# Side-chain changes in a minibinder against a DUF2958 protein

The target is a DUF2958 domain-containing protein from Coriobacteriia, and the sequence used here may be a single domain of it.

Target sequence: MPSGPMDEGSEEMQKLVTKAIEGKAPALYETDIEGRDPFEAVAVAHYFSVFNGWDWYMTEYDPASRMAYGFVNGLEGEFGYFSIAEFEQANKAAGFELIERDAYWRPRRLSDIDRIG

The binder is a helical miniprotein of 92 residues.

Starting sequence: GRSPREELRERAFRSKPFKRFLPLRAMIIARFAAGEDPEEIVREFRRIAERGIRMLARRMGISEEEAKELLRESFRGLPPEYRELLERVISR

The target's site combines strand residues, including E60, M67, Y69 and Y81, with loop residues such as L28, Y29, D32 and E34. The binder meets it with helices 2 and 3. Nothing here has been measured: structures and effects on binding alike come from computation. Each variant is compared with the parent sequence, the best design up to that point.

## R20→L

R20→L weakens the modelled interaction. On binder helix 2, R20 lies against target Y29 and Y69, forms a salt bridge with E60 and hydrogen-bonds to Y81. Leucine can supply neither the charge nor the side-chain hydrogen bonds, which may be why the variant cannot be placed reliably.

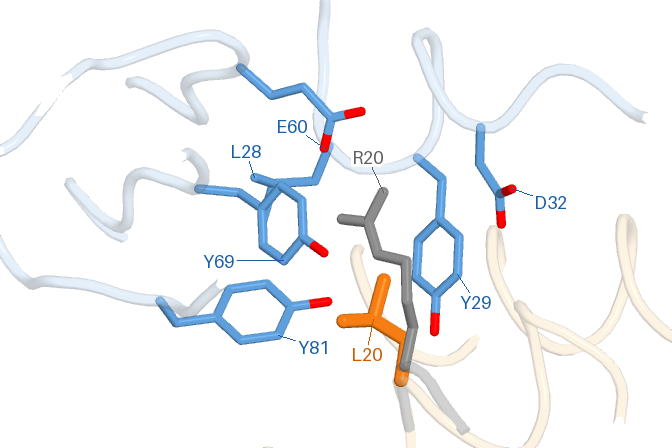
R20→L laid onto the parent's pose near target Y29, E60, Y69 and Y81, with the old side chain gray, the new one orange and target residues blue. Dashes in these pictures mark polar contacts in a single prediction; the description keeps to bonds found in a majority of the models.

## G52→E

G52→E, on helix 3, leaves the score about level. Glycine only grazes target Y29, whereas glutamate rests against it and forms a hydrogen bond. That gain may be offset elsewhere, as binder P17 and F21 lose their backbone hydrogen bonds to Y29 and M27 leaves target Y81. Glycine stays.

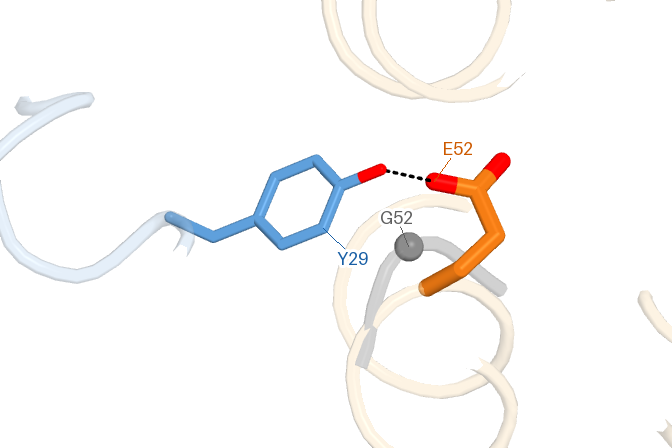
G52→E beside target Y29.

## K16→R

With K16→R, the modelled interaction becomes much stronger. The helix 2 lysine simply rests on target D32. Arginine adds a salt bridge to D32, a hydrogen bond to the backbone of R36 and contact with P38, suggesting that its broad guanidinium group suits this acidic loop. Elsewhere, binder R31 pairs with target E86 and I48 reaches M67, although backbone hydrogen bonds to Y29 and Y81 disappear. This variant becomes the parent sequence.

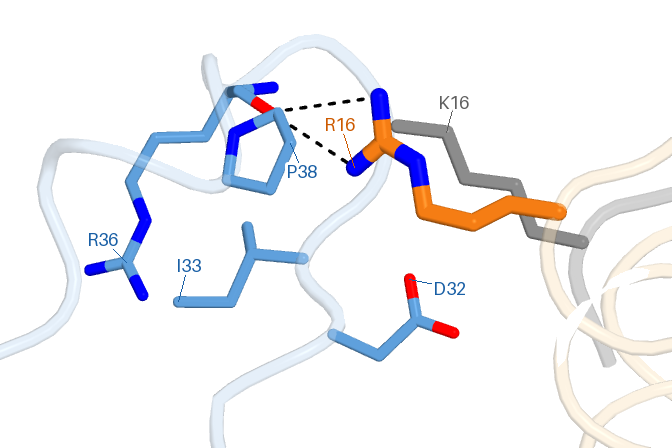
K16→R among target D32, I33, R36 and P38.

## F45→R

F45→R makes no appreciable difference to the score. This helix 3 position trades hydrophobic contact with target M67 for a salt bridge with E86, while binder I48 gains contact with target Y81 and M27 loses it. The exchanges seem to balance, and phenylalanine is retained.

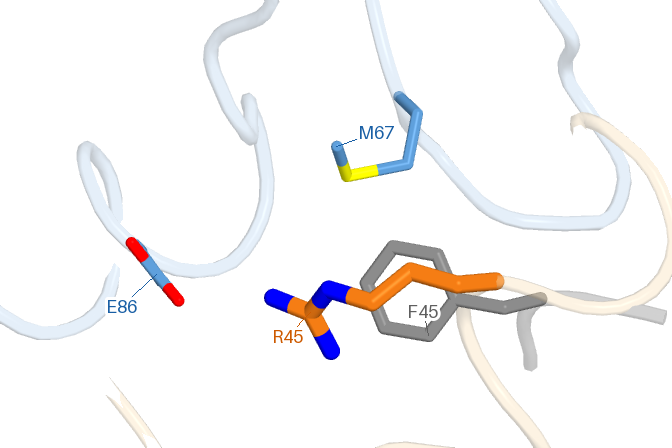
F45→R with target M67 and E86.

## M55→V

M55→V is superior by the score. Both side chains sit against target Y29 from helix 3, while in the variant binder P23 gains contact with target G80 and R16 no longer lies against D32. A compact hydrophobic group may fit the tyrosine better, though the contacts offer no clear explanation. Valine is carried forward.

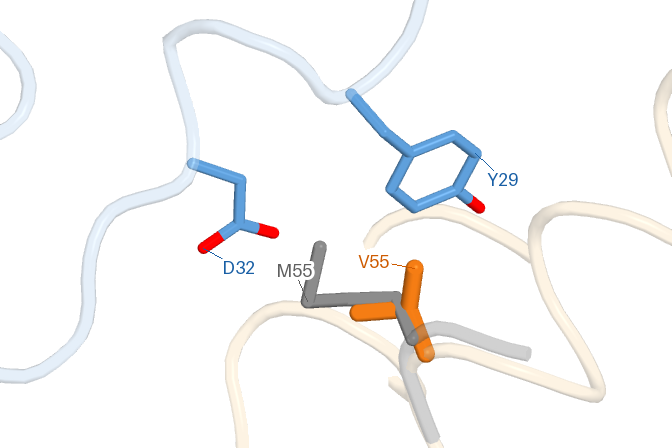
M55→V near target Y29 and D32.

## I48→P

After I48→P, the modelled interaction is essentially unchanged. Isoleucine touches target L28 and M67; proline keeps L28 and exchanges M67 for D62. Binder R31 loses its salt bridge to target E86, but R20 gains one to D32 and P17 regains its hydrogen bond to Y29. These shifts may compensate for a residue that usually strains a helix. The change is not adopted.

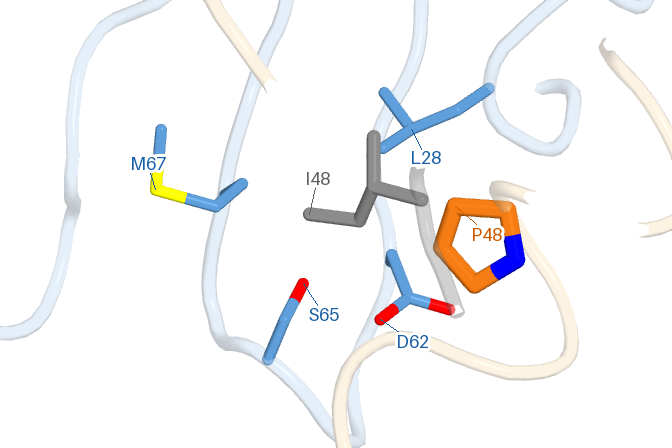
I48→P among target L28, D62, S65 and M67.

## R31→V

R31→V makes the modelled interaction far weaker. From helix 2, arginine lies along target E86 and forms a salt bridge with it, whereas the short, uncharged valine scarcely reaches it. Losing that pairing is the likely cause, although the preceding variant loses the bridge without penalty amid other shifts.

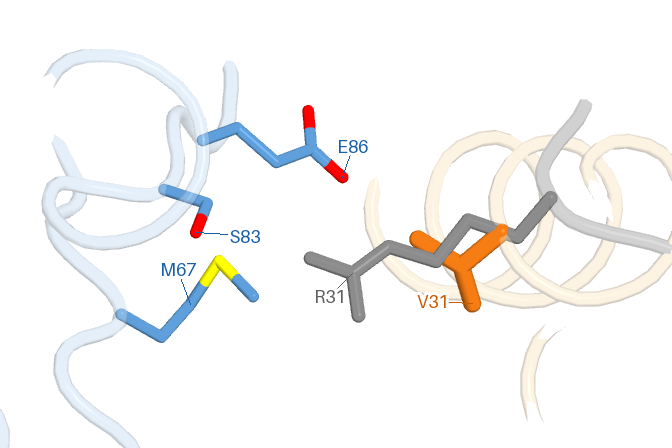
R31→V near target M67, S83 and E86.

## P23→S

P23→S strengthens the modelled interaction. The helix 2 proline rests on target G80 and Y81, while serine hydrogen-bonds to the backbone of Y81. Binder R20 and I48 also settle against that tyrosine. A small hydrogen-bond donor plausibly lets the helix sit closer to the strand. Serine joins the parent sequence.

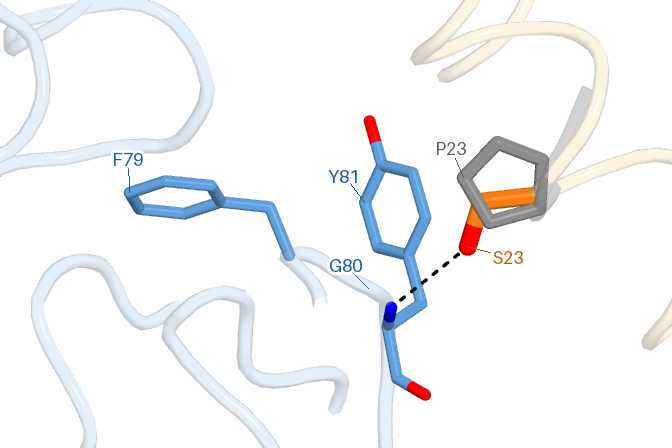
P23→S beside target F79, G80 and Y81.

## M27→I

The score hardly moves with M27→I. Methionine on helix 2 spans target M67, Y81 and F82, of which isoleucine keeps only Y81, and binder R59 loses its hydrogen bond to the D32 backbone. New contacts from binder R31 to target S83 and binder E44 to target S65 may make up the difference. Methionine remains.

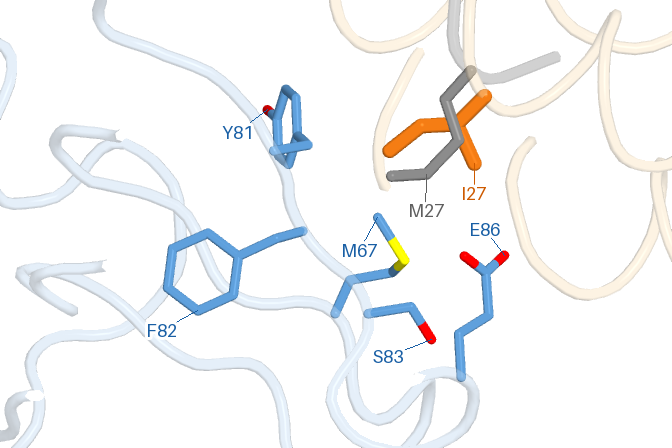
M27→I with target M67, Y81, F82, S83 and E86.

## I48→P with serine at position 23

I48→P, applied to the present parent sequence, is greatly inferior by the score. Isoleucine now touches target Y81 as well as L28 and M67, and the proline variant has no dependable placement. Since the earlier parent differs only at position 23, tolerance of proline evidently depends on context. Perhaps the arrangement with S23 leaves less room to distort helix 3.

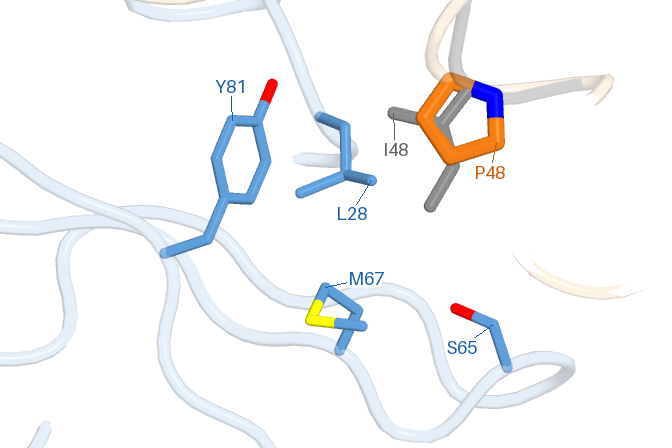
I48→P laid onto the parent's pose, near target L28, S65, M67 and Y81.

## R51→T

R51→T scores about the same as the parent sequence. Threonine preserves this helix 3 position's contact with target Y29, so the charge appears dispensable. Binder R20 no longer lies against target Y81 and S23 loses its hydrogen bond, at no evident cost. Arginine is kept.

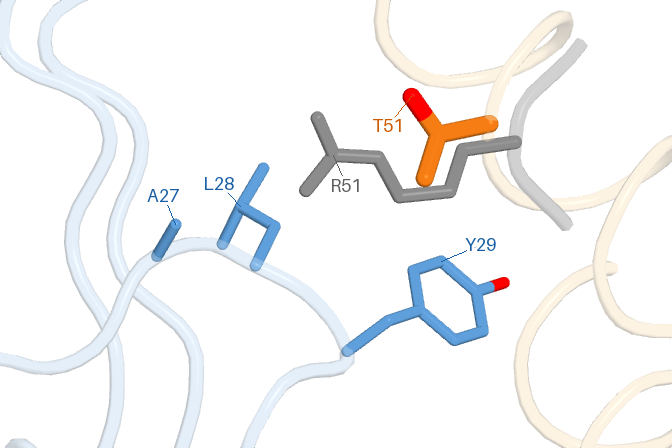
R51→T beside target A27, L28 and Y29.

## R20→W

The modelled interaction weakens sharply with R20→W. The binder adopts a different pose, with tryptophan against target L28, M67 and Y81. Arginine's salt bridge to E60, hydrogen bond to Y81 and contacts with Y29 and Y69 are gone. Aromatic bulk apparently cannot replace a charge reaching among the tyrosines.

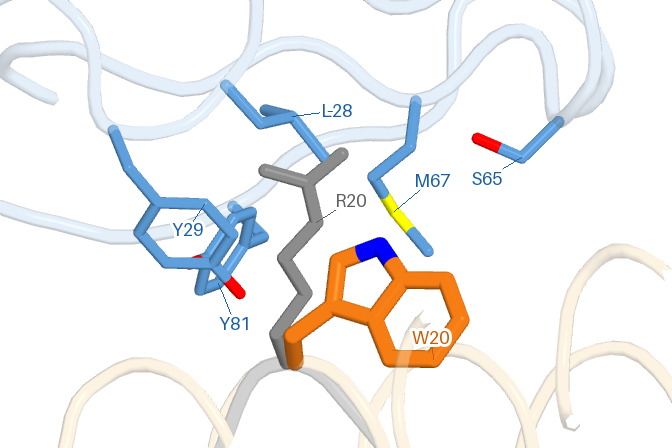
R20→W with the old binder laid onto the new pose, near target L28, Y29, M67 and Y81.

## R59→K

R59→K is inferior by the score. Arginine on helix 3 forms salt bridges with target D32 and E34 and hydrogen-bonds to the D32 backbone. Lysine retains only the bridge to E34. As at position 16, a guanidinium group seems to engage this loop more fully than an amine.

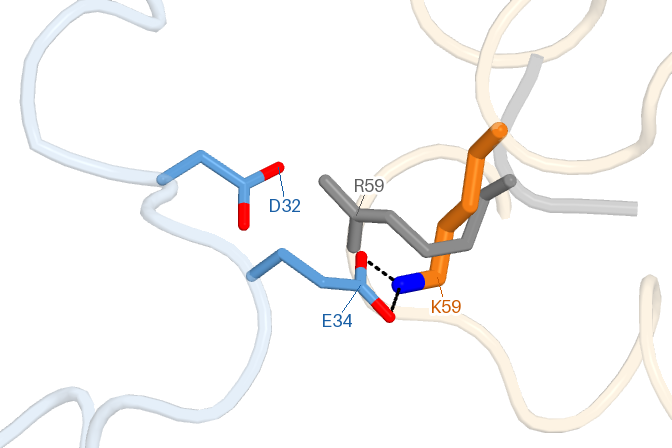
R59→K with target D32 and E34.

## L24→F

L24→F yields a much weaker modelled interaction. Either side chain contacts target Y81 from helix 2, but with phenylalanine, binder S23 loses its hydrogen bond, R20 no longer lies against Y81 and M27 leaves F82. The ring may fit poorly enough to displace its neighbours.

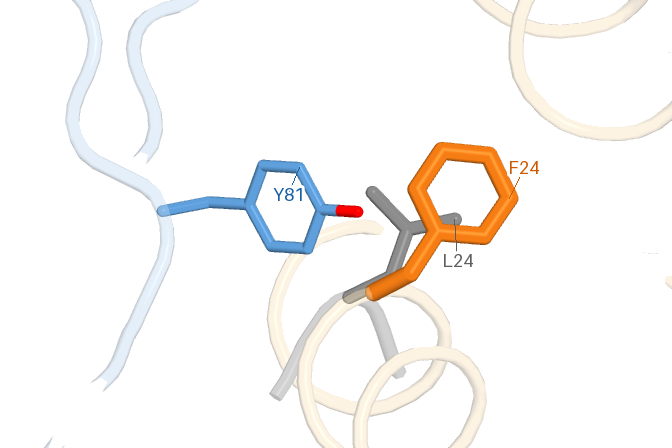
L24→F against target Y81.

## R20→L in the current parent sequence

Repeating R20→L gives a far inferior score. The variant again lacks a reliable placement, having lost the side chain that links target E60 with Y29, Y69 and Y81. The changes adopted since the start do not appear to relieve the dependence on this arginine.

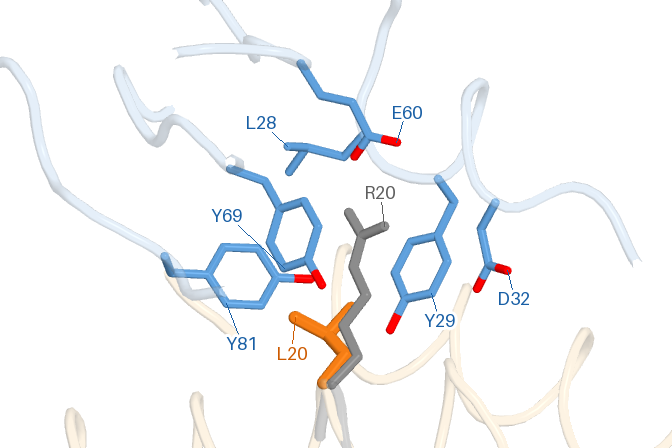
R20→L laid onto the parent's pose, among target Y29, E60, Y69 and Y81.

## V55→K

With V55→K, the modelled interaction gets weaker. Lysine keeps contact with target Y29 and adds a hydrogen bond to the D32 backbone, but binder R20 and I48 no longer rest on target Y81, and S23 loses its hydrogen bond there. Together with the methionine result, this suggests that long side chains at position 55 seat the binder less well.

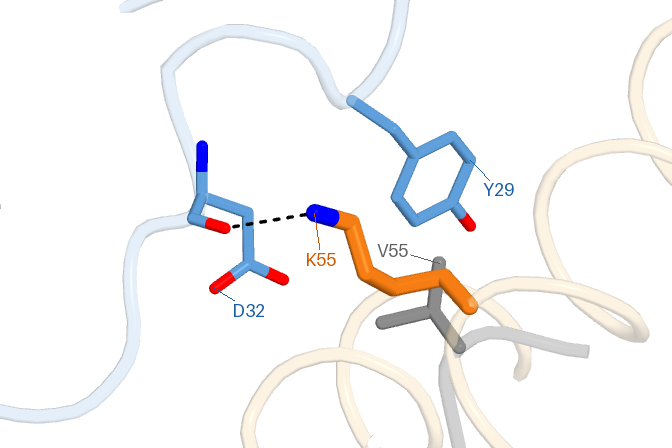
V55→K near target Y29 and D32.

## S23→D

S23→D proves inferior by the score. Aspartate touches target Y81 without making serine's backbone hydrogen bond. Binder R20 and I48 stop resting on Y81, and M27 leaves F82. A carboxylate cannot ordinarily donate a hydrogen bond, and its charge may be unwelcome on this acidic target.

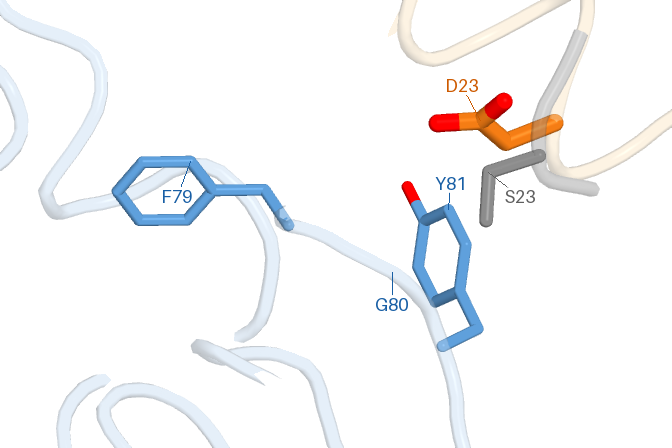
S23→D beside target F79, G80 and Y81.

## L24→I

L24→I greatly weakens the modelled interaction. Isoleucine touches target Y29 as well as Y81, and binder P17, F21 and R20 gain polar contacts with the loop around Y29 and D32. However, S23 loses its hydrogen bond, M27 its contact with F82 and R31 its salt bridge to E86. Because isoleucine matches leucine in size, shape probably matters here, as the phenylalanine result also suggests.

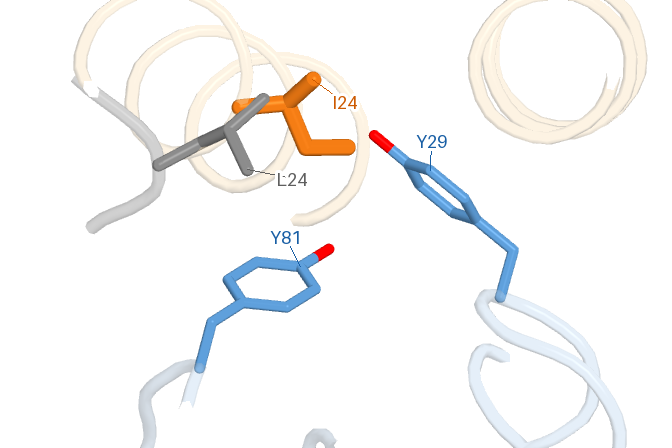
L24→I with target Y29 and Y81.

## The resulting design: K16→R + P23→S + M55→V

The best design carries K16→R + P23→S + M55→V. Its modelled interaction is far stronger than that of the starting sequence, and its interface is predicted with confidence.

Final sequence: GRSPREELRERAFRSRPFKRFLSLRAMIIARFAAGEDPEEIVREFRRIAERGIRVLARRMGISEEEAKELLRESFRGLPPEYRELLERVISR

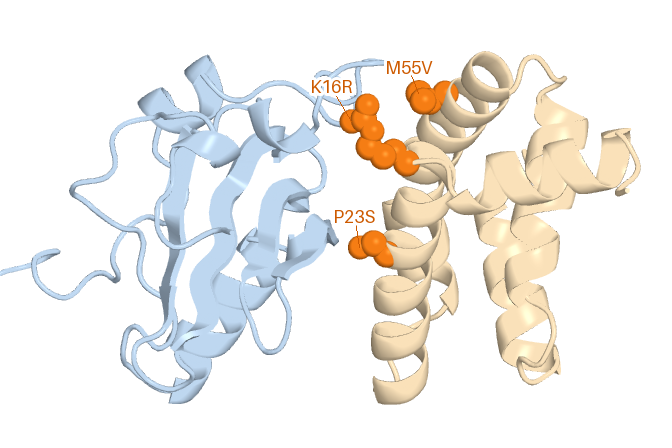
The final complex, with the target pale blue, the binder pale orange and the side chains that differ from the start as orange spheres.

## What the target asks of a binder

The predictions favor arginines that reach the target's acidic residues: binder R16 to D32, R20 to E60 among the tyrosines, R31 to E86, and R59 to D32 and E34. Lysine is inferior at positions 16 and 59, as are the hydrophobic replacements tried at 20 and 31.

Around the target's tyrosines, the predictions favor a close fit: a small serine at binder position 23 against the Y81 backbone, leucine at 24 against Y81, and a compact valine at 55 against Y29. Isoleucine at 48 covers target L28, M67 and Y81. Positions 27, 45, 51 and 52 each tolerate the alternative tried, without gain.

The changes to avoid are aspartate at 23, phenylalanine or isoleucine at 24, long side chains at 55, and proline at 48 once S23 is present. An added contact is not enough to improve the predicted interaction when neighbouring residues lose theirs.